The starting design was a 63-residue minibinder with two helices and an aspartate-rich tail, modelled against a GIY-YIG domain-containing protein from a Marinimicrobia bacterium.

Target: MNSWFVYLLVTEEGQTYVGATVDPDRRLRQHNGLIVGGARATAARVGQGLVWRRMCYVSGFPDNHAALQFEWRWKSLSRKKDLQGLDPVSRRMEALQQLLALDRPTSRAEPYSSYEGEGPVVHWE

Starting design: QLKEKLKKFKKYKARLLKYYEEYGVPERFIEFLLKRAIRALLRGDPNFAKDDDDDDDDDDDFQ

This is the structural model for those sequences.
Amino acid sequence: MNSWFVYLLVTEEGQTYVGATVDPDRRLRQHNGLIVGGARATAARVGQGLVWRRMCYVSGFPDNHAALQFEWRWKSLSRKKDLQGLDPVSRRMEALQQLLALDRPTSRAEPYSSYEGEGPVVHWE
Amino acid sequence: QLKEKLKKFKKYKARLLKYYEEYGVPERFIEFLLKRAIRALLRGDPNFAKDDDDDDDDDDDFQ
């Protein structure tokens, strides 16, 4: 049983990527093409000469399902109409704050208060 | 039009300050983002706040 993390990456040109993983450091190497297994979108930016760096990761999920619900909602909120006038990094930041302000990531999710510990915790890099 | 670009930049700078003060985003990331914005402004880039990396779904690290 591994702990799951939800993370935010950025390039120097302002592209962003949200994902989930059991090993944020290994996953970052995959996204940067240093080892196999990156995502298609992140590999495209590496092919353009860009480098992904992690802005933050979120811990505190009781299982992988909770982490994936959080990841899904972060992506969903980032795309909402109220944020569409913002640059990609700003959309991710505003979406994260909205998501942390909810009591749970989705209507079918367990509330953050049911997590053992402090609920989702953001770690800035 | 330089005047409009400076207005957008000032708005963006104010938003980055909010992220630092209210959301706790570290100064190093604020500096990174601000340097990028300044570079784009000086270059005359119309679109320093460019889109579109919301296709980040399929490759989660499952066990």

Helix 1 laid R15, K18, Y19 and Y23 along the target surface from L86 to Q97, and the following loop rested on target W124. Helix 2 set F29 and F32 against target R53 and its surroundings, while the tail reached target K75, R27 and other outlying residues. All structures and changes in binding described here were computed, not measured. Each mutant was made from the best design so far, the incumbent, and compared with it.

## Mutant 1

F32→M came with K50→R and D58→S. F32 had leaned on target E12 and R53, K50 had grazed target P88, and D58 had no steady partner. With these edits, binding was predicted to be better, and the mutant became the incumbent. M32 lay against target V10, T11 and E12, and R50 made a backbone hydrogen bond to target D87. Flexible methionine may have fitted the strand better than a rigid ring, though its effect was not isolated.

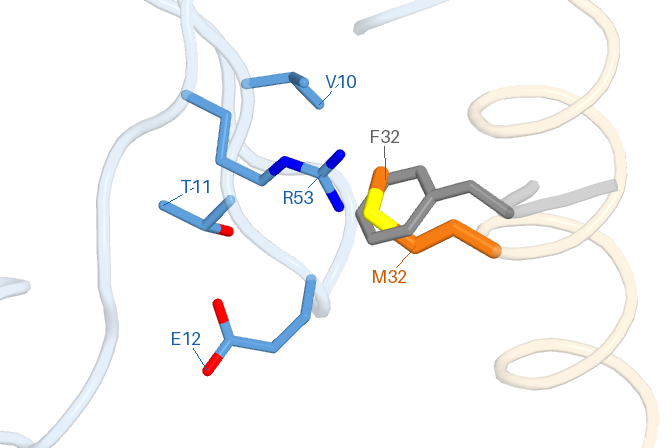
F32→M beside target V10, T11, E12 and R53, with the old side chain gray, the new one orange and target residues blue. Throughout, dashed lines are the polar contacts of just the one model drawn; a bond that most other predictions lack is treated as absent in the text.

## Mutant 2

L33→Y enlarged the residue touching target V89, alongside N47→S and D56→N at scarcely engaged positions. Against the incumbent, predicted binding was far weaker. The binder could not be placed reliably, perhaps because tyrosine was too bulky for leucine's site.

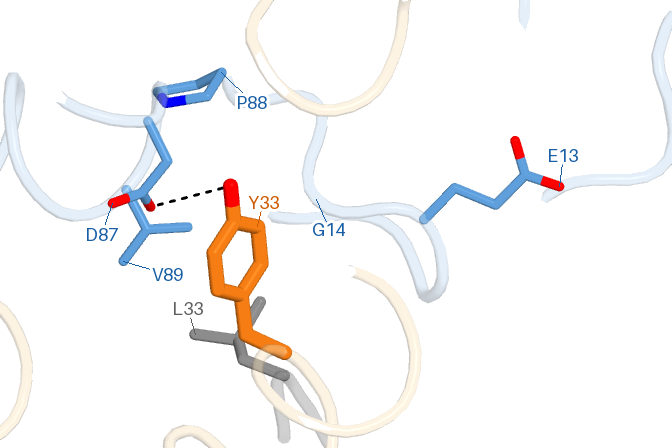
L33→Y near target G14, P88 and V89.

## Mutant 3

K5→L changed a residue without contacts, while A49→V and D56→N changed two that had brushed target D87 and A41, respectively. The mutant was predicted to bind about as well as the incumbent, which stayed. N56 met target R79. This tolerance of D56→N made L33→Y a likelier cause of the preceding loss.

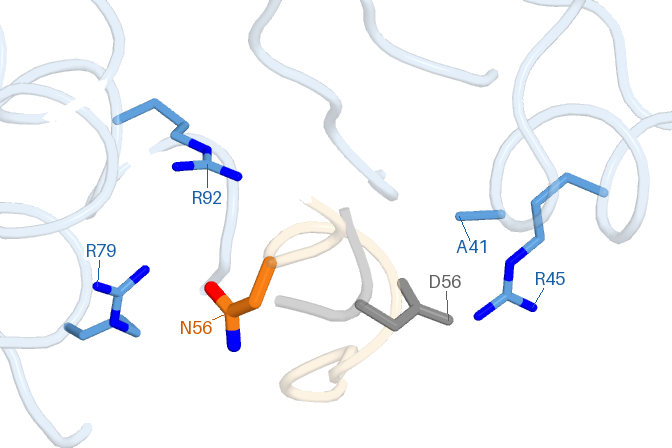
D56→N near target A41 and R79.

## Mutant 4

M32→R replaced the side chain covering target V10, T11 and E12, with L6→I and E31→K outside the interface. The edits were expected to weaken binding greatly. No dependable pose emerged; a charge beside nonpolar target V10 may have been costly.

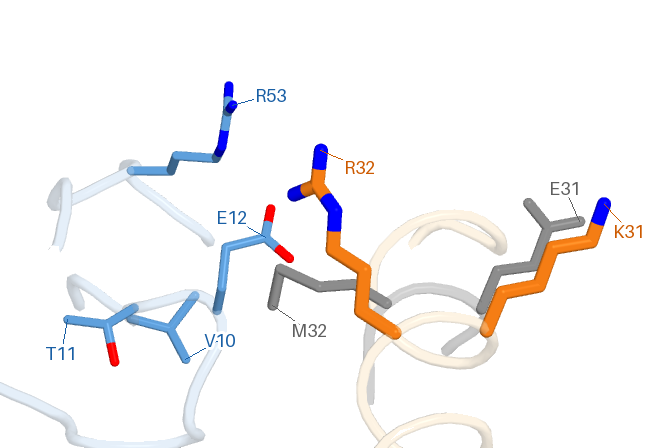
M32→R and E31→K near target V10, E12 and R53.

## Mutant 5

R28→P accompanied D53→Y, D59→S and Q63→G. R28 had hydrogen-bonded to the backbone of target E125, and the tail residues had touched target R91, A39, R40 and R26. The prediction classed the mutant as affinity-reducing. P28 only skimmed target R53, and the lost hydrogen bond may have outweighed new tail contacts with target R79 and R27.

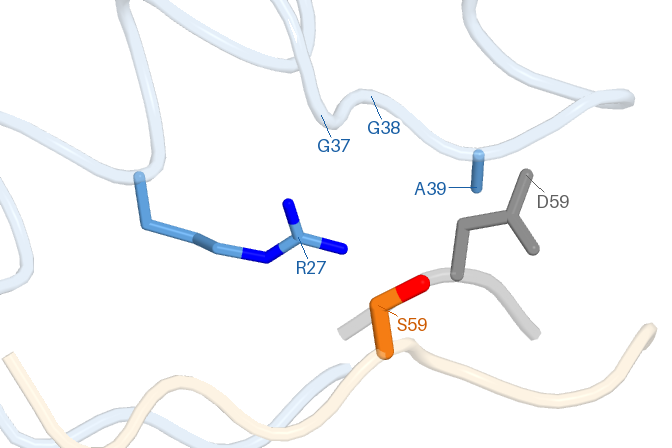
D59→S near target R27 and A39, with the old binder laid onto the new pose.

## Mutant 6

Y19→F and Y23→L joined E31→L and D55→S. Both tyrosines had hydrogen-bonded to target E94, Y19 also to target S90; D55 had paired with target R91, and E31 was free. Binding was predicted to be far poorer. No trustworthy pose was found, and the simultaneous loss of both hydroxyls was one possible cause.

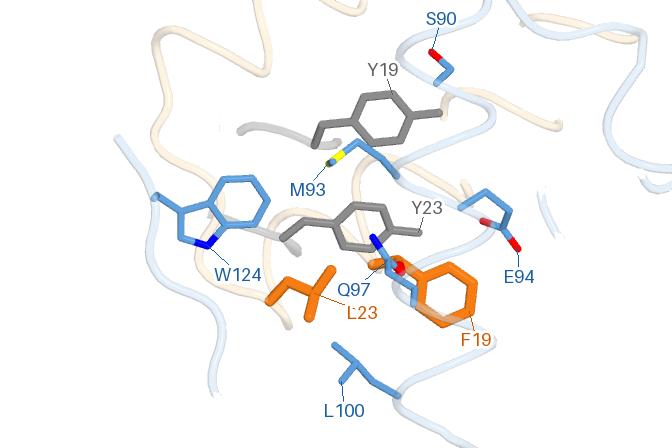
Y23→L and Y19→F near target S90, M93, E94 and Q97.

## Mutant 7

R28→G, R39→K, R50→K and F62→M altered the partners of target E125, E13, D87 and L68, respectively. Computed binding was far weaker than the incumbent's. G28, K39 and M62 held no steady contacts, and K50 only faint ones. Lysine kept the charge at position 39 but not the salt bridge, possibly for want of arginine's reach.

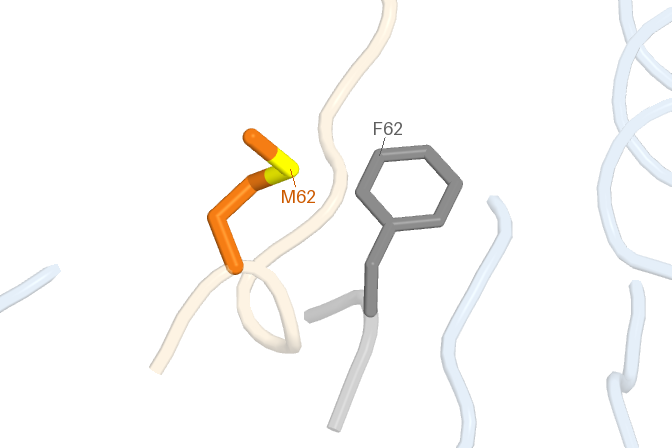
F62→M, with no target residue close enough to be drawn.

## Mutant 8

K11→V, away from the interface, came with D53→G and D54→S. D53 had brushed target R91, and D54 had formed a salt bridge with target R45. The mutant was modelled to bind about as tightly as the incumbent and was not retained. S54 hydrogen-bonded to target R45 and D57 engaged target K75, suggesting that the tail could exchange contacts cheaply.

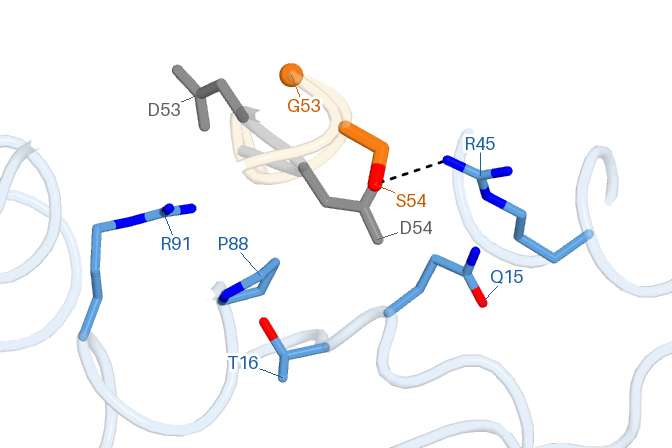
D54→S and D53→G near target Q15, R45 and R91.

## Mutant 9

Y23→R was combined with D51→G, D53→G and D54→S. Y23 had touched target M93, E94, Q97 and W124, and the aspartates' partners included target G85, R91 and R45. The set was expected to weaken binding sharply. The pose became uncertain. Since two of the tail edits had just been tolerated, a charge beside target M93 was a plausible cause.

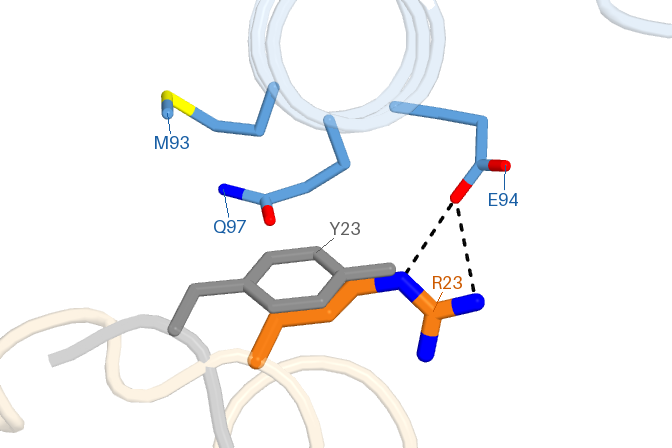
Y23→R near target M93, E94 and Q97.

## Mutant 10

G24→M changed a loop residue grazing target W124, while D56→I, D59→E and D61→Y changed tail residues beside target A41, R40 and R27. The mutant was predicted to be strongly affinity-reducing. There were no reliable contacts to explain this, although the turn between the helices may have needed glycine's flexibility.

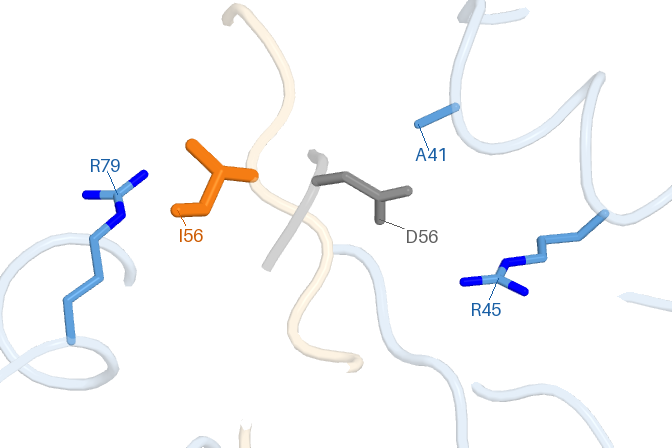
D56→I near target A41, R45 and R79.

## Mutant 11

Y19→F, L33→Y and D54→S altered residues whose partners included target E94, V89 and R45, respectively. With all three made, much poorer binding was expected. The model settled on no clear arrangement. D54→S had been tolerated before, so either helix edit, or both, seemed responsible.

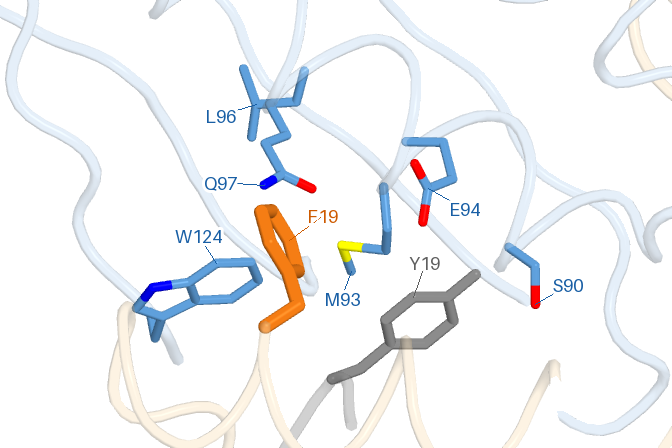
Y19→F near target S90, M93 and E94.

## Mutant 12

Y23→L returned with Y20→R and F62→D. Y23 had covered target M93 and Q97 and bonded to target E94, F62 had touched target L68, and Y20 had no partner. Predicted binding was stronger, and the mutant became the incumbent. L23 lost the bond to target E94 but kept the packing and a backbone hydrogen bond to target W124. Binder E22 now bonded to target Q97, and D62 met target W4. Nonpolar fit apparently sufficed at position 23, which pointed toward Y19→F in mutant 6.

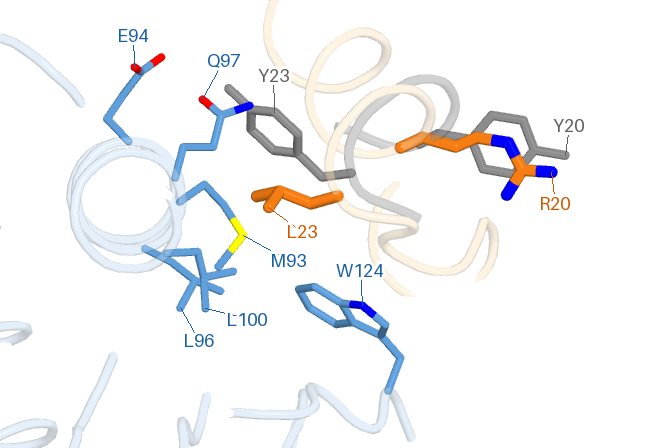
Y23→L and Y20→R near target M93, Q97 and W124.

## Mutant 13

L23→D, P26→D and D60→E changed residues touching target M93, W124 and K75, respectively. The mutant was predicted to bind far less tightly. D23 hydrogen-bonded to target Q97, but binder E22 lost its own bond there, and K18 lost its salt bridge to target E94. D26 lay against target E125. Carboxylates probably suited neither the nonpolar patch nor its acidic edge.

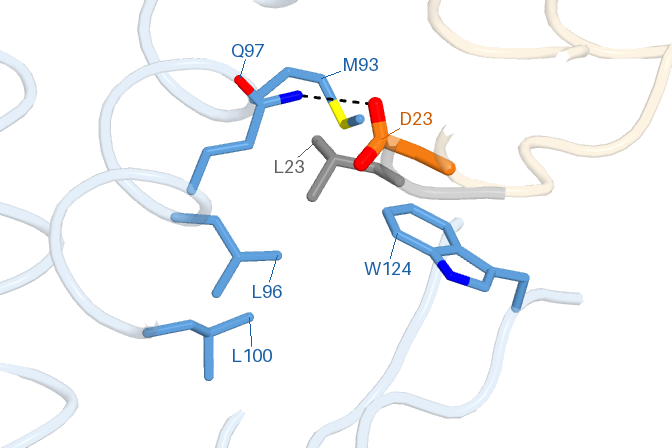
L23→D near target M93, Q97 and W124.

## Mutant 14

L23→F, R28→E and F29→M were made together. L23 had rested on target M93 and Q97, R28 had bonded to target E125, and F29 had covered target V10 and M55. The edits were expected to weaken binding greatly. No pose could be trusted; repulsion from target E125 or altered packing at either nonpolar site could have contributed.

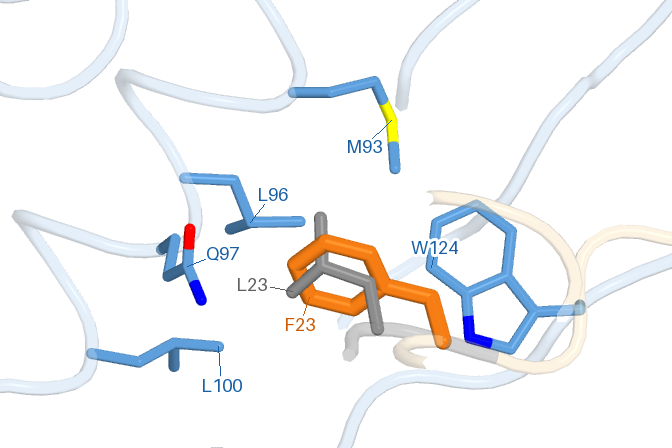
L23→F near target M93, L96 and W124.

## Mutant 15

L23→F, beside target M93, was next joined by Y12→H, D51→L and D57→M, at positions touching target D87, R91 and, faintly, K75. The prediction classed this mutant as affinity-reducing. F23 kept leucine's partners and H12 hydrogen-bonded to target D87, but the pose shifted, possibly to accommodate the larger ring at position 23.

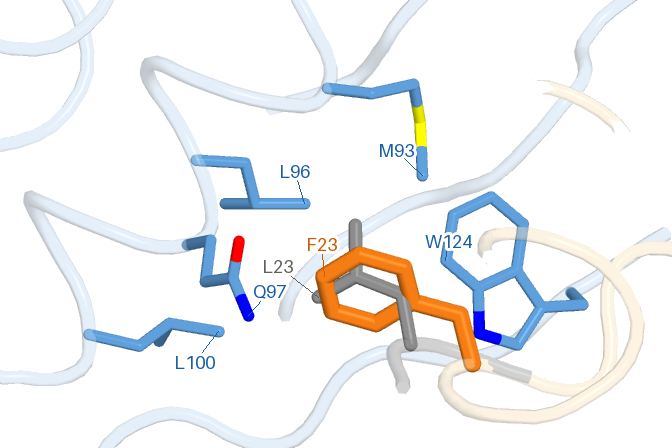
L23→F near target M93, Q97 and W124.

## Mutant 16

K10→E accompanied A49→V, D51→G and D56→N. D51 had formed a salt bridge with target R91 and D56 had touched target K75, while the others had little or no contact. Binding was predicted to be better, and the mutant became the incumbent. The new residues hardly met the target, though binder R39 gained a hydrogen bond to the backbone of target E12. The contacts did not clearly explain the gain.

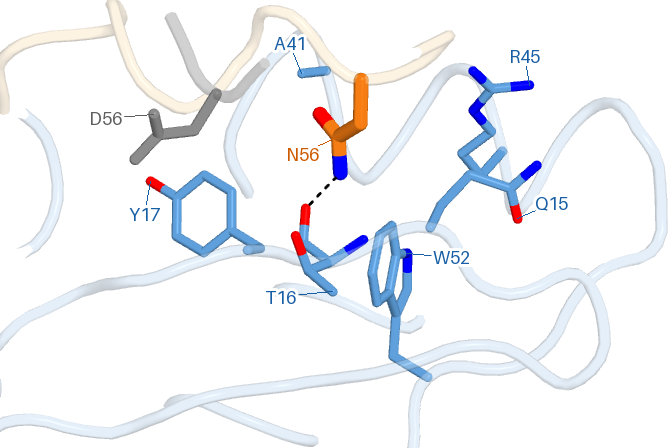
D56→N near target A41 and R45, with the old binder laid onto the new pose.

## Mutant 17

Y19→F came with the reversions M32→F, G51→D and S58→D. Y19 had bonded to target E94 and M32 had spanned target V10 to E12; the tail positions were nearly free. Modelled binding was far weaker. F19 kept its packing without the hydrogen bond, and F32 reached only target E12. These losses probably outweighed a new salt bridge from D58 to target R40.

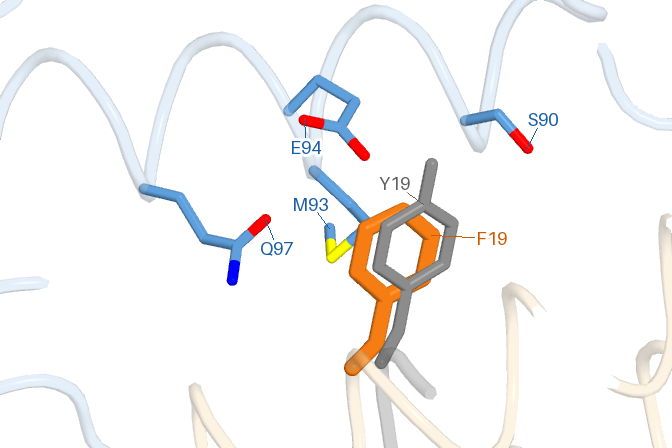
Y19→F near target S90, M93 and E94.

## Mutant 18

L23→T and R28→S shortened the partners of target M93 and E125, and D59→W replaced a residue brushing target K75. The mutant was predicted to bind less tightly. T23 no longer touched target Q97, S28 bonded to target R53 instead of E125, and W59 made only glancing contacts. The shorter side chains may have seated this end of the helices less well.

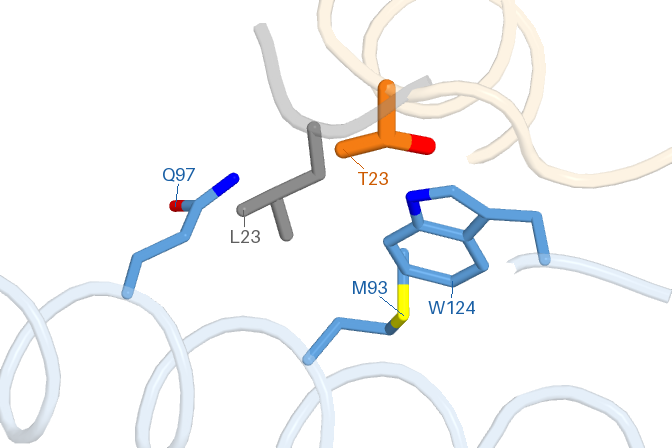
L23→T near target M93, Q97 and W124.

## Mutant 19

R36→K changed a residue lying against target E13, with G51→D and D52→V at unengaged positions. The edits were expected to weaken binding. K36 still touched target E13 and D51 met target P88, but binder R39 lost its bond to target E12, which may have contributed.

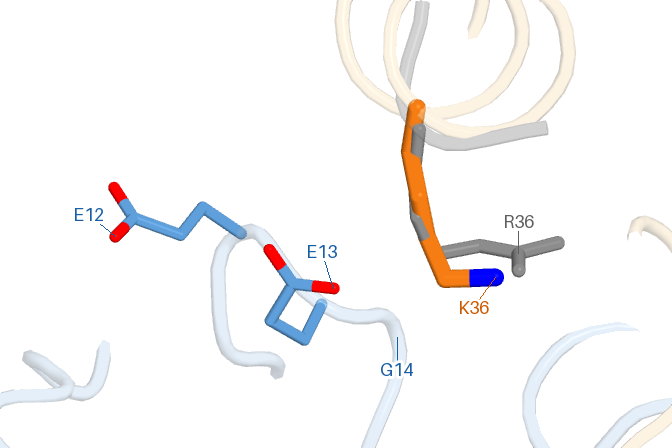
R36→K near target E12, E13 and G14.

## The final design

Mutant 16 was the best overall, with predicted binding far better than that of the starting design. It carried K10→E, Y20→R, Y23→L, F32→M, A49→V, K50→R, D51→G, D56→N, D58→S and F62→D.

Final design: QLKEKLKKFEKYKARLLKYREELGVPERFIEMLLKRAIRALLRGDPNFVRGDDDDNDSDDDDQ

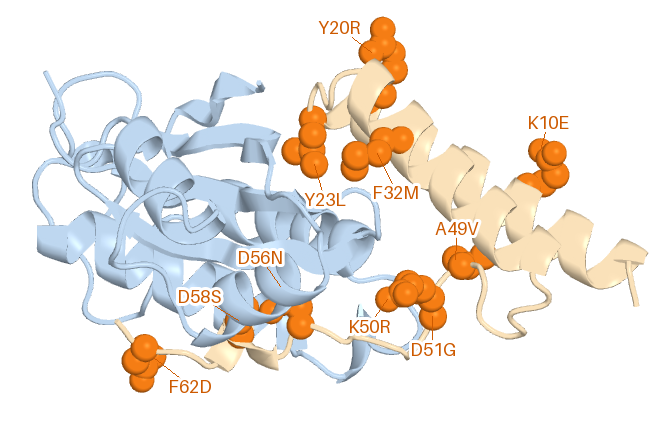
The final complex, with the target pale blue, the binder pale orange and side chains that differ from the start as orange spheres.

The predictions favored an interface carried by the two helices and their connecting loop. On helix 1, Y12, R15 and K18 offered hydrogen-bond donors or positive charge to target D87 and E94, and E22 bonded to target Q97. Position 19 appeared to need tyrosine's hydroxyl as well as its ring. Position 23 did best with leucine against target M93, next to V25 and P26 on target W124. On helix 2, the favored arrangement put nonpolar F29, M32 and L33 against target V10, M55 and V89, flanked by arginines at 28, 36 and 39 reaching target E125, E12 and E13.

The predictions disfavored mutants with phenylalanine at 19, a charged residue, threonine or phenylalanine at 23, arginine or phenylalanine at 32, tyrosine at 33, or replacements for those flanking arginines. Since edits always came in groups, each preference remained an inference. The acidic tail changed partners readily, and its salt bridges were a poor guide to predicted affinity.